The target is a CdiI immunity protein domain-containing protein, shown here as what may be a single domain.

Target sequence: MTVPTYSVADRFASWERLICRLEPGWDGDDFYPISAYDNDLDSRDALDQVMRALPEEANEGPLGQLLARLDTRFRAATVPDPELSLRPWVRPTTERPEEELGEWWKRKPVRVPWPE

The binder is an antibody Fv, with heavy chain (HC) and light chain (LC) each numbered sequentially.

Starting sequences: VH: QVQLPESGPRLVKPSETLSLTCSVSGESVTTRGAAWTWIRQHPGKGLEWIGNINSAGLTFYSPSLKTRLTISIDTSKNQFYLRLNSATAADTAVYYCARADLSLFDLFTIVINIDVWGQGTTVTVSS VL: DIVMTQSPLSLPVTPGEPASISCRSSQSLVNSGGNNYLDWYLQKPGQSPQLLIYLASNRASGVPDRFSGSGSGTYFTLKISRVEAEDVGVYYCMQNREFPFTFGQGTKVEIK

Computed backbone of the complex, before any changes:
Amino acid sequence: MTVPTYSVADRFASWERLICRLEPGWDGDDFYPISAYDNDLDSRDALDQVMRALPEEANEGPLGQLLARLDTRFRAATVPDPELSLRPWVRPTTERPEEELGEWWKRKPVRVPWPE
Amino acid sequence: QVQLPESGPRLVKPSETLSLTCSVSGESVTTRGAAWTWIRQHPGKGLEWIGNINSAGLTFYSPSLKTRLTISIDTSKNQFYLRLNSATAADTAVYYCARADLSLFDLFTIVINIDVWGQGTTVTVSS
Amino acid sequence: DIVMTQSPLSLPVTPGEPASISCRSSQSLVNSGGNNYLDWYLQKPGQSPQLLIYLASNRASGVPDRFSGSGSGTYFTLKISRVEAEDVGVYYCMQNREFPFTFGQGTKVEIK
């Protein structure tokens, strides 16, 4: 199966929706297991790779500014997790040294969006 | 301007590895907004996209070749490479290296088009 | 994989006359913003391919305005308003909506 690798609209939407789930006032009741959270973080990894491949102007322009605002909201809804306490359920598909991991792998939600 | 000469053996024996080098001039292989691409054209046939490697180091391979295919970059030599293991006669083709432009057309529309092509090198897989 | 089908495969032309090549995809090439991931390339005899049209209808730099692209979704057309002798070669459509990128079979344009 082939997957669009440079499609960013869906990845931005997924990232924003995850952030909304983490923020106070989320009132959705759809099923959101911890594996969906893991998939959403993998999607953010893919988005990071696309942003790093684009010309620098894209990062400095409206697309990069939107991503920075979303990332700021994510940080506000999470706390640092240096123990990586959500493993083994939440882990990048491709393991890398800790310094190469996006910050989203090294933080945990203040309010967990998954059951139990 | 950007130039992309291909080099490597023109004759490869069956079961051996087909290896090609693209020497990039006029631009760094690490340039953001570029995807370094291999394309081939079988004798008397059309074009077949093989794969690419972008400035972030991500590779994308044609599924029909993926199990035999490696594309890599050497930034110190400003080159990128094609390795195709277990060559067969079906791999006989003209091989092009190319630069694909990766750009943002609209806020969420990322375009990849192949804007610079090498001159091509013929590789024959034969006993 | 998205299959790209061109028609005709051979197109003899008279200089000064219009020409039209069609390309059909097995899946829609449009994104949410209305852009169609369809390129046209020309390979002149003895040369490497060159980009003519991107995103279905945008001419690449240096491409004469007698070349135009149109279409949306799964059906696309390249038109040459007045064919010139230098326009001979093989024309390919290519989808770049998703990997692997795939080409049509080619349309050989030649002077009759």

The site combines the target's N-terminal loop (M1 to Y6) with helical surface at V8, A9, F12, Q49 to A53, E56, N59, P62, L63 and L66, plus loop residues L54 and P55. Residues without an HC or LC label are the target's. All structures and binding outcomes here come from computer modeling, not measurement. Each variant is compared with the parent, the best design up to that point.

The first variant combines HC L104I, L107M and F108L in CDR-H3. HC L104 touches A58 and L63, HC L107 meets P62 and L63, and HC F108 spans V8, A9, F12, L63 and L66. The set is predicted to impair binding. HC I104 adds L54 and HC M107 trades L63 for L66, but HC L108 keeps only A9 and F12. Leucine may be too small for this hydrophobic patch, though its effect is not isolated.

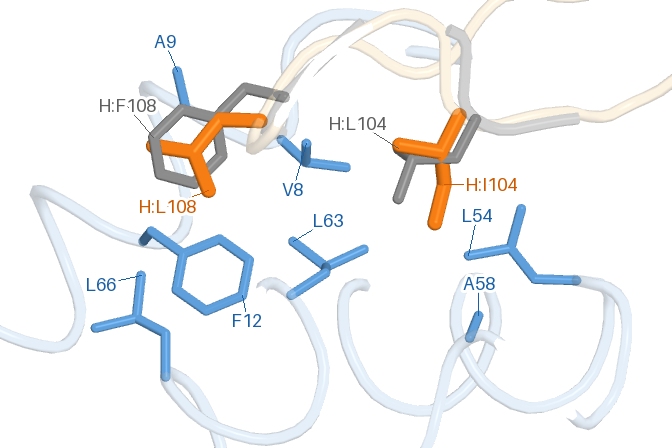
HC F108L and L104I near V8, A9, F12, L54 and L63, with old side chains gray, new ones orange and target residues blue. Dashes in these pictures mark polar contacts in a single prediction; the text goes by what most predictions agree on, which may be fewer bonds.

HC L107F and I112W put aromatic rings in place of a leucine on P62 and L63 and an isoleucine on Y6. This is expected to hurt badly. The complex cannot be modeled reliably, perhaps because the rings crowd the interface.

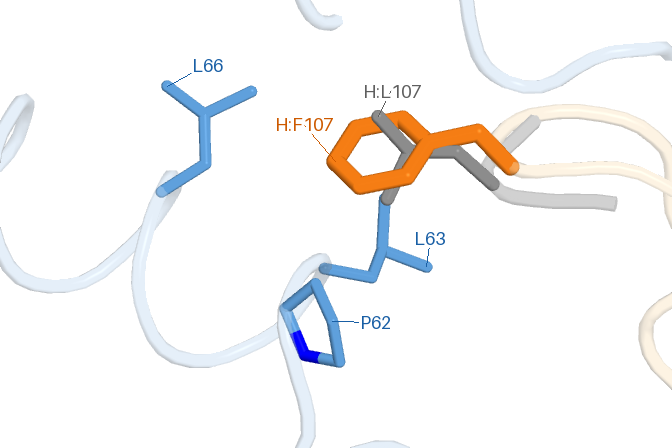
HC L107F with P62, L63 and L66.

Next come HC L102F, HC L104F and LC P100Y. HC L102 lies against Y6, A53 and L54, HC L104 against A58 and L63, and LC P100 has no stable contact. The variant underperforms heavily in silico, with no dependable binding orientation. Added bulk or the loss of proline's rigidity could be responsible.

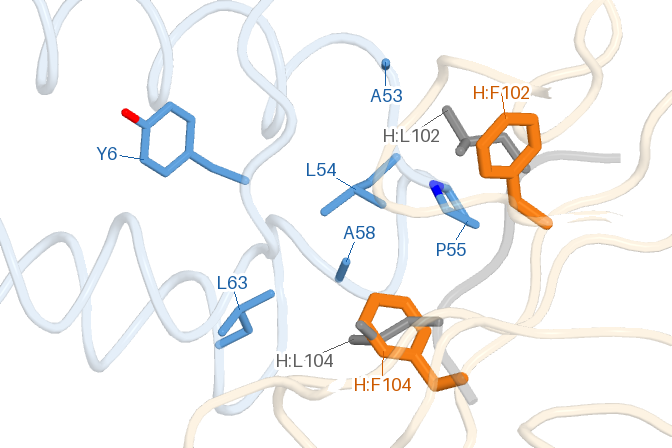
HC L104F and L102F with Y6, A53, L54, A58 and L63.

HC F60N, L102V and L107I alter the phenylalanine resting on T5 and Y6, the leucine on Y6, A53 and L54, and the leucine on P62 and L63. Together they are computed to be favorable, and the variant becomes the parent. The Fv shifts: HC N60 meets T2, HC V102 keeps only A53, and HC I107 adds L66. Y6 leaves HC I110 and HC I112 for LC Y37. Smaller side chains at HC 60 and 102 plausibly allow this reseating.

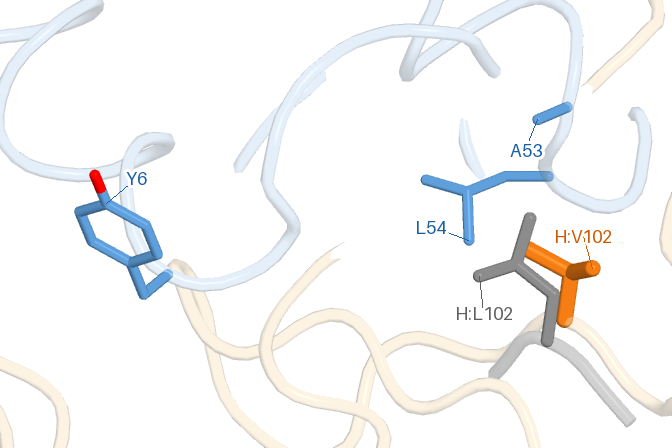
HC L102V with Y6, A53 and L54.

HC R32F is paired with HC S103D. The arginine hydrogen-bonds to the backbone of M51, R52 and L54 and leans on R52 and E56, while the serine grazes L54. A large loss of binding is predicted, and the Fv's placement becomes uncertain. Phenylalanine cannot donate hydrogen bonds to the carbonyls at this helix end, a likely contributor.

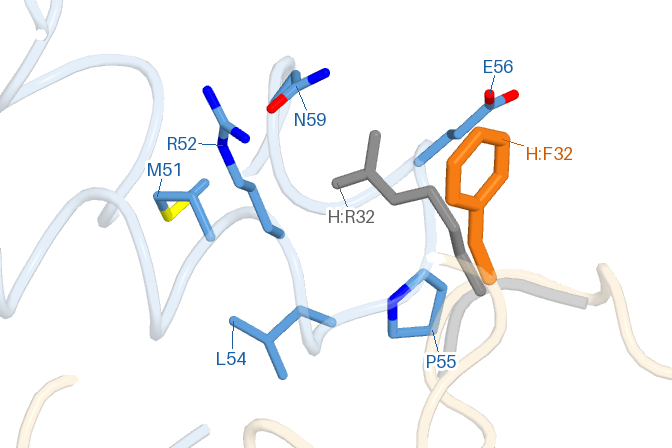
HC R32F overlaid on the parent's pose, with M51, R52, L54 and E56.

HC N60F and V102L restore the starting residues where asparagine touches T2 and valine touches A53, and HC D101E lengthens a residue without lasting contact. The combination is expected to hurt. Y6 returns to HC L102, HC I110 and HC I112 and leaves LC Y37, while HC F60 only brushes it. This suggests that Y6 is better placed toward the light chain, although HC E101 could also matter.

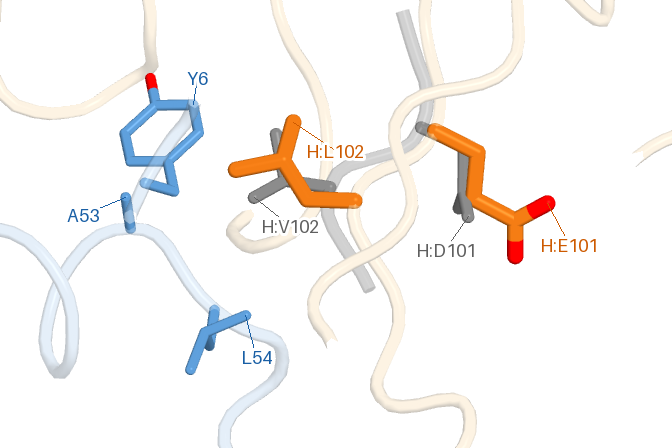
HC V102L and D101E with Y6, A53 and L54.

HC R32D reverses the charge of the backbone-binding arginine, and HC L58S replaces a leucine touching M1 and Q49. The pair is computed to be highly unfavorable, with no trustworthy complex. Aspartate probably suits neither the carbonyls nor nearby E56, and serine gives up hydrophobic surface.

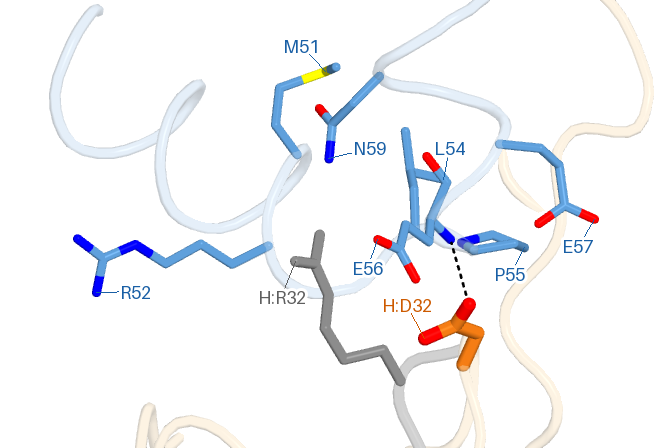
HC R32D with M51, R52, L54, E56 and E57.

HC G33A adds a methyl group where glycine's backbone hydrogen-bonds to that of A53, and LC S32F enlarges a serine skimming A9. In silico, the variant falls far below the parent and finds no convincing pose. Either side chain might obstruct a close approach.

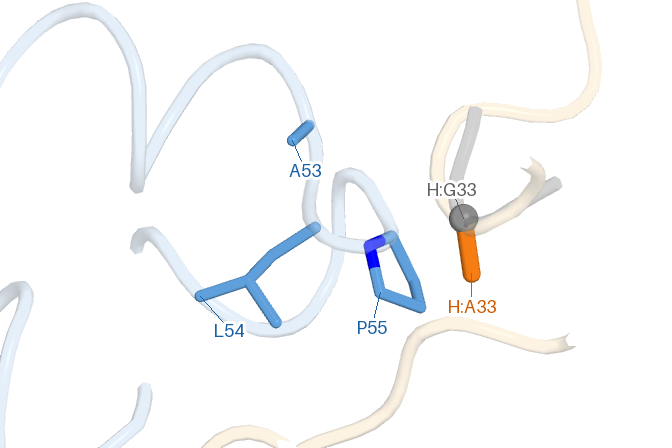
HC G33A overlaid on the parent's pose, with A53, L54 and P55.

In CDR-H2, HC N54F and A56D replace an asparagine that just reaches A53 and an alanine with no consistent contact. These mutations are predicted to improve binding and are carried forward. HC F54 sits against V3 and A53, and HC D56 forms a salt bridge with R52. HC N60 also gains a hydrogen bond to T2, and HC V102 and HC L104 reach L54. Both nonpolar packing and charge pairing may contribute.

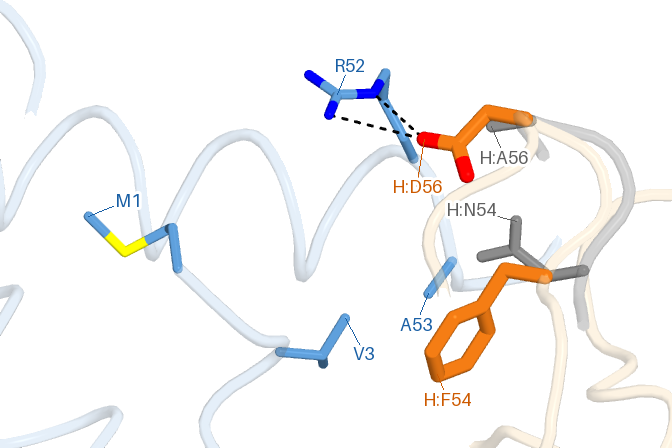
HC N54F and A56D with M1, V3, R52 and A53.

HC I112S and LC Y37H act on the N-terminal loop, where the isoleucine touches T5 and the tyrosine contacts T5 and Y6 and hydrogen-bonds to the T5 backbone. They are expected to hurt considerably. Neither replacement holds a contact, and the bond from HC N60 to T2 disappears. The shorter side chains apparently leave the loop unsupported.

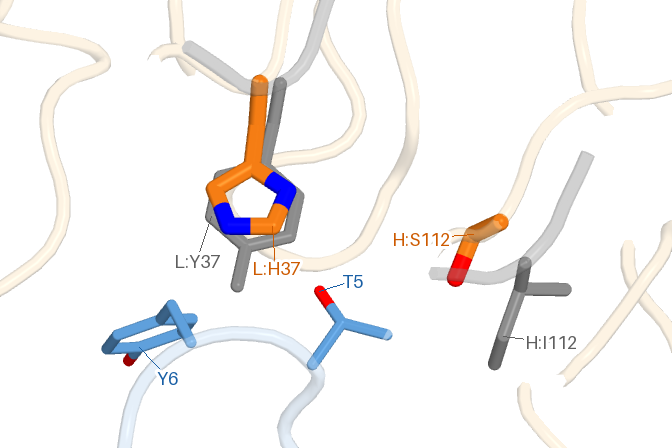
LC Y37H and HC I112S with T5 and Y6.

Another variant joins HC I107V with LC R97L and F99I. HC I107 covers P62, L63 and L66, LC R97 touches Y6 and bonds to T5 through its backbone, and LC F99 grazes T2, V3 and T5. Binding is predicted to be much impaired. HC V107 hardly reaches L63, LC L97 only brushes T5, and LC I99 meets M1. Contact thins on both the helix and the loop, which likely explains the drop.

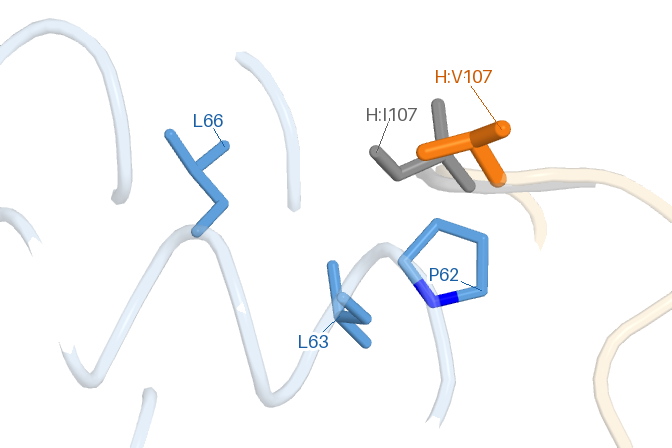
HC I107V with P62, L63 and L66.

HC A35V changes an alanine with no regular contact, and LC R97F changes the arginine at T5 and Y6. This variant underperforms in silico. HC V35 stays off the target, LC F97 preserves the arginine's contacts, and HC R32 gains a salt bridge with E56. HC N60 loses its bond to T2, but the contacts offer no clear explanation.

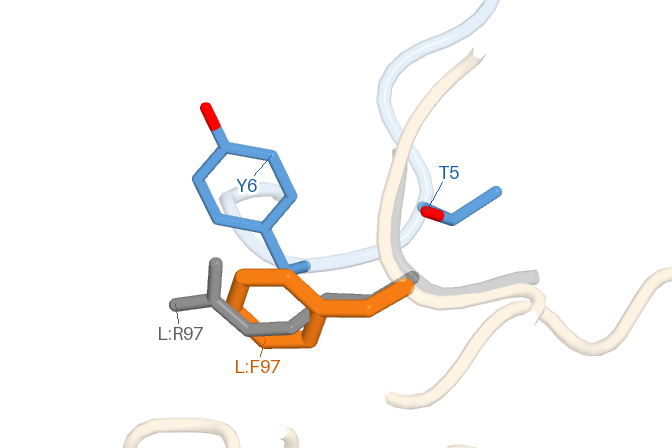
LC R97F with T5 and Y6.

HC A34G, V102L and I107L involve an alanine lightly touching A53, a valine on A53 and L54, and the isoleucine on P62, L63 and L66. The result is computed to be strongly unfavorable. Both leucines keep those partners, yet HC G34 has no stable contact and the hydrogen bonds from HC N60 and LC Y37 vanish. Altered loop shape or flexibility is a possible cause.

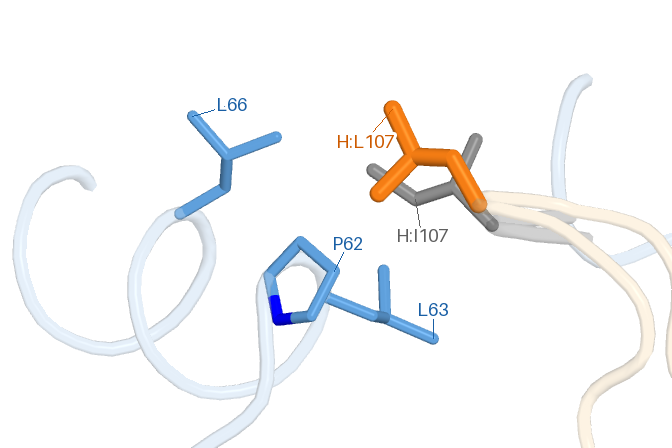
HC I107L with P62, L63 and L66.

HC R32H and L58V shorten the arginine bonded to M51, R52 and L54 and the leucine now touching T2 and Q49. A steep decline in binding is predicted. The Fv moves, HC H32 retains only E56, and HC V58 scarcely meets T2. Histidine seems too short to replace arginine's backbone bonds.

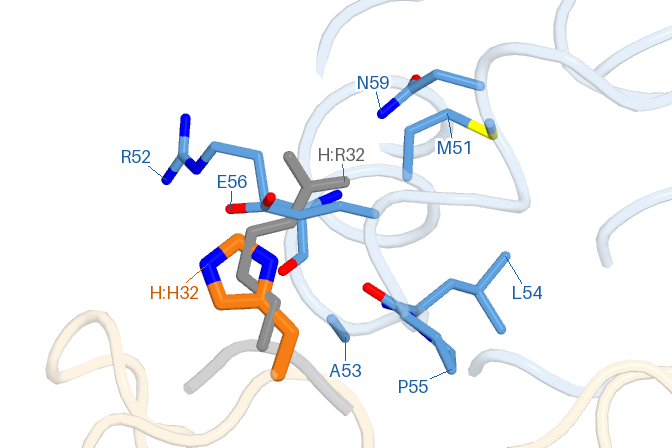
HC R32H with M51, R52, L54 and E56.

HC V102L and I107L, at the residues on A53 and L54 and on P62, L63 and L66, now accompany HC N113L, at a position lacking stable contact. The variant greatly underperforms in silico and yields no reliable complex. The recurring leucine pair suggests that beta-branched residues shape CDR-H3 better, though each test includes a third mutation.

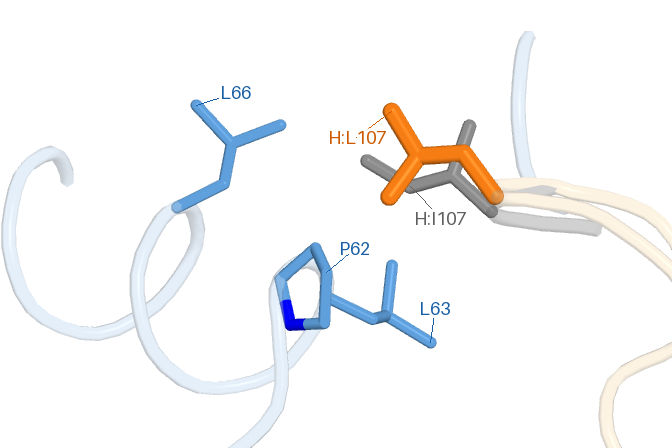
HC I107L with P62, L63 and L66.

LC N35H replaces an asparagine with no persistent contact, and LC R97Y replaces the arginine that touches Y6 and bonds to T5. The pair is expected to help and gives the new parent. LC H35 remains off the target, while LC Y97 adds backbone-to-backbone hydrogen bonds with T5 and Y6. M1 now meets HC F54, HC N60 and HC I110, as contacts with V3 and T2 are lost. The loop seems better seated, but a ring alone may not suffice, since LC F97 formed no such extra bonds.

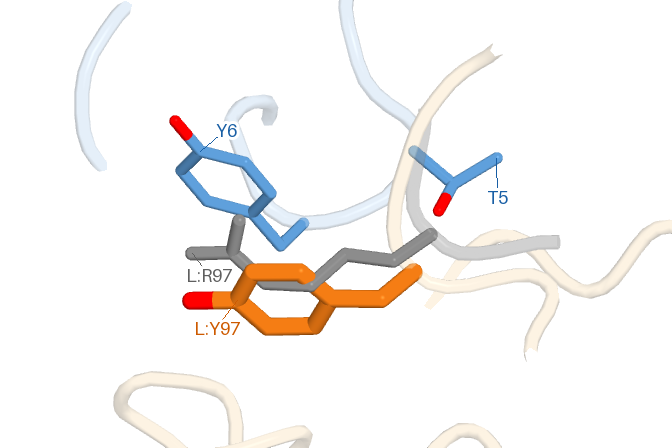
LC R97Y with T5 and Y6.

HC R32K and LC Y97R change the arginine bonded to M51, R52 and L54 and the tyrosine paired with T5 and Y6. This is computed to be unfavorable. HC K32 forms a salt bridge with E56 but keeps only the M51 backbone bond. LC R97 loses the backbone pairing, and the M1 contacts go despite LC H35 remaining. Positive charge alone seems not to replace arginine's spread of donors, though the tyrosine's loss may also count.

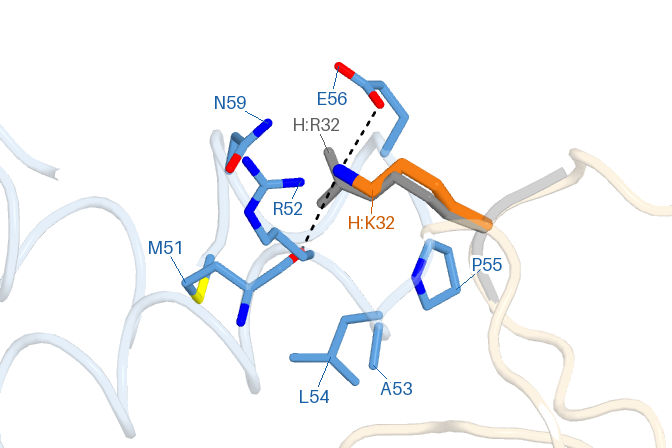
HC R32K with M51, R52, L54 and E56.

The best design carries HC N54F, A56D, F60N, L102V and L107I with LC N35H and R97Y. It is predicted to bind far better than the start, with a confidently modeled interface.

Final sequences: VH: QVQLPESGPRLVKPSETLSLTCSVSGESVTTRGAAWTWIRQHPGKGLEWIGNIFSDGLTNYSPSLKTRLTISIDTSKNQFYLRLNSATAADTAVYYCARADVSLFDIFTIVINIDVWGQGTTVTVSS VL: DIVMTQSPLSLPVTPGEPASISCRSSQSLVNSGGHNYLDWYLQKPGQSPQLLIYLASNRASGVPDRFSGSGSGTYFTLKISRVEAEDVGVYYCMQNYEFPFTFGQGTKVEIK

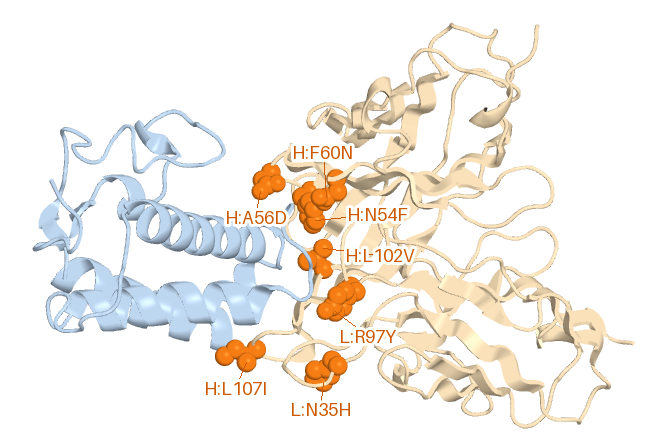
The final complex, with the target pale blue, the binder pale orange and side chains that differ from the start as orange spheres.

The predictions favor a binder that engages three parts of this target. At the helix end around M51 to L54, they favor arginine at HC 32 and glycine at HC 33 for backbone hydrogen bonds, with an acidic HC 56 facing R52. On the hydrophobic surface from V8 and F12 to L54, L63 and L66, they favor phenylalanine at HC 108 flanked by aliphatic HC V102, HC L104, HC I107 and HC I110. Along the N-terminal loop, they favor HC F54 and a small polar HC 60 at M1, HC I112 at T5, and tyrosines at LC 37 and 97 against T5 and Y6.

The models argue against replacing HC R32, adding aromatic bulk to CDR-H3, returning HC 102 and 107 to leucine, or trimming the side chains around T5 and Y6. Because every variant changes several residues, these preferences are firmer for the combinations than for any single position.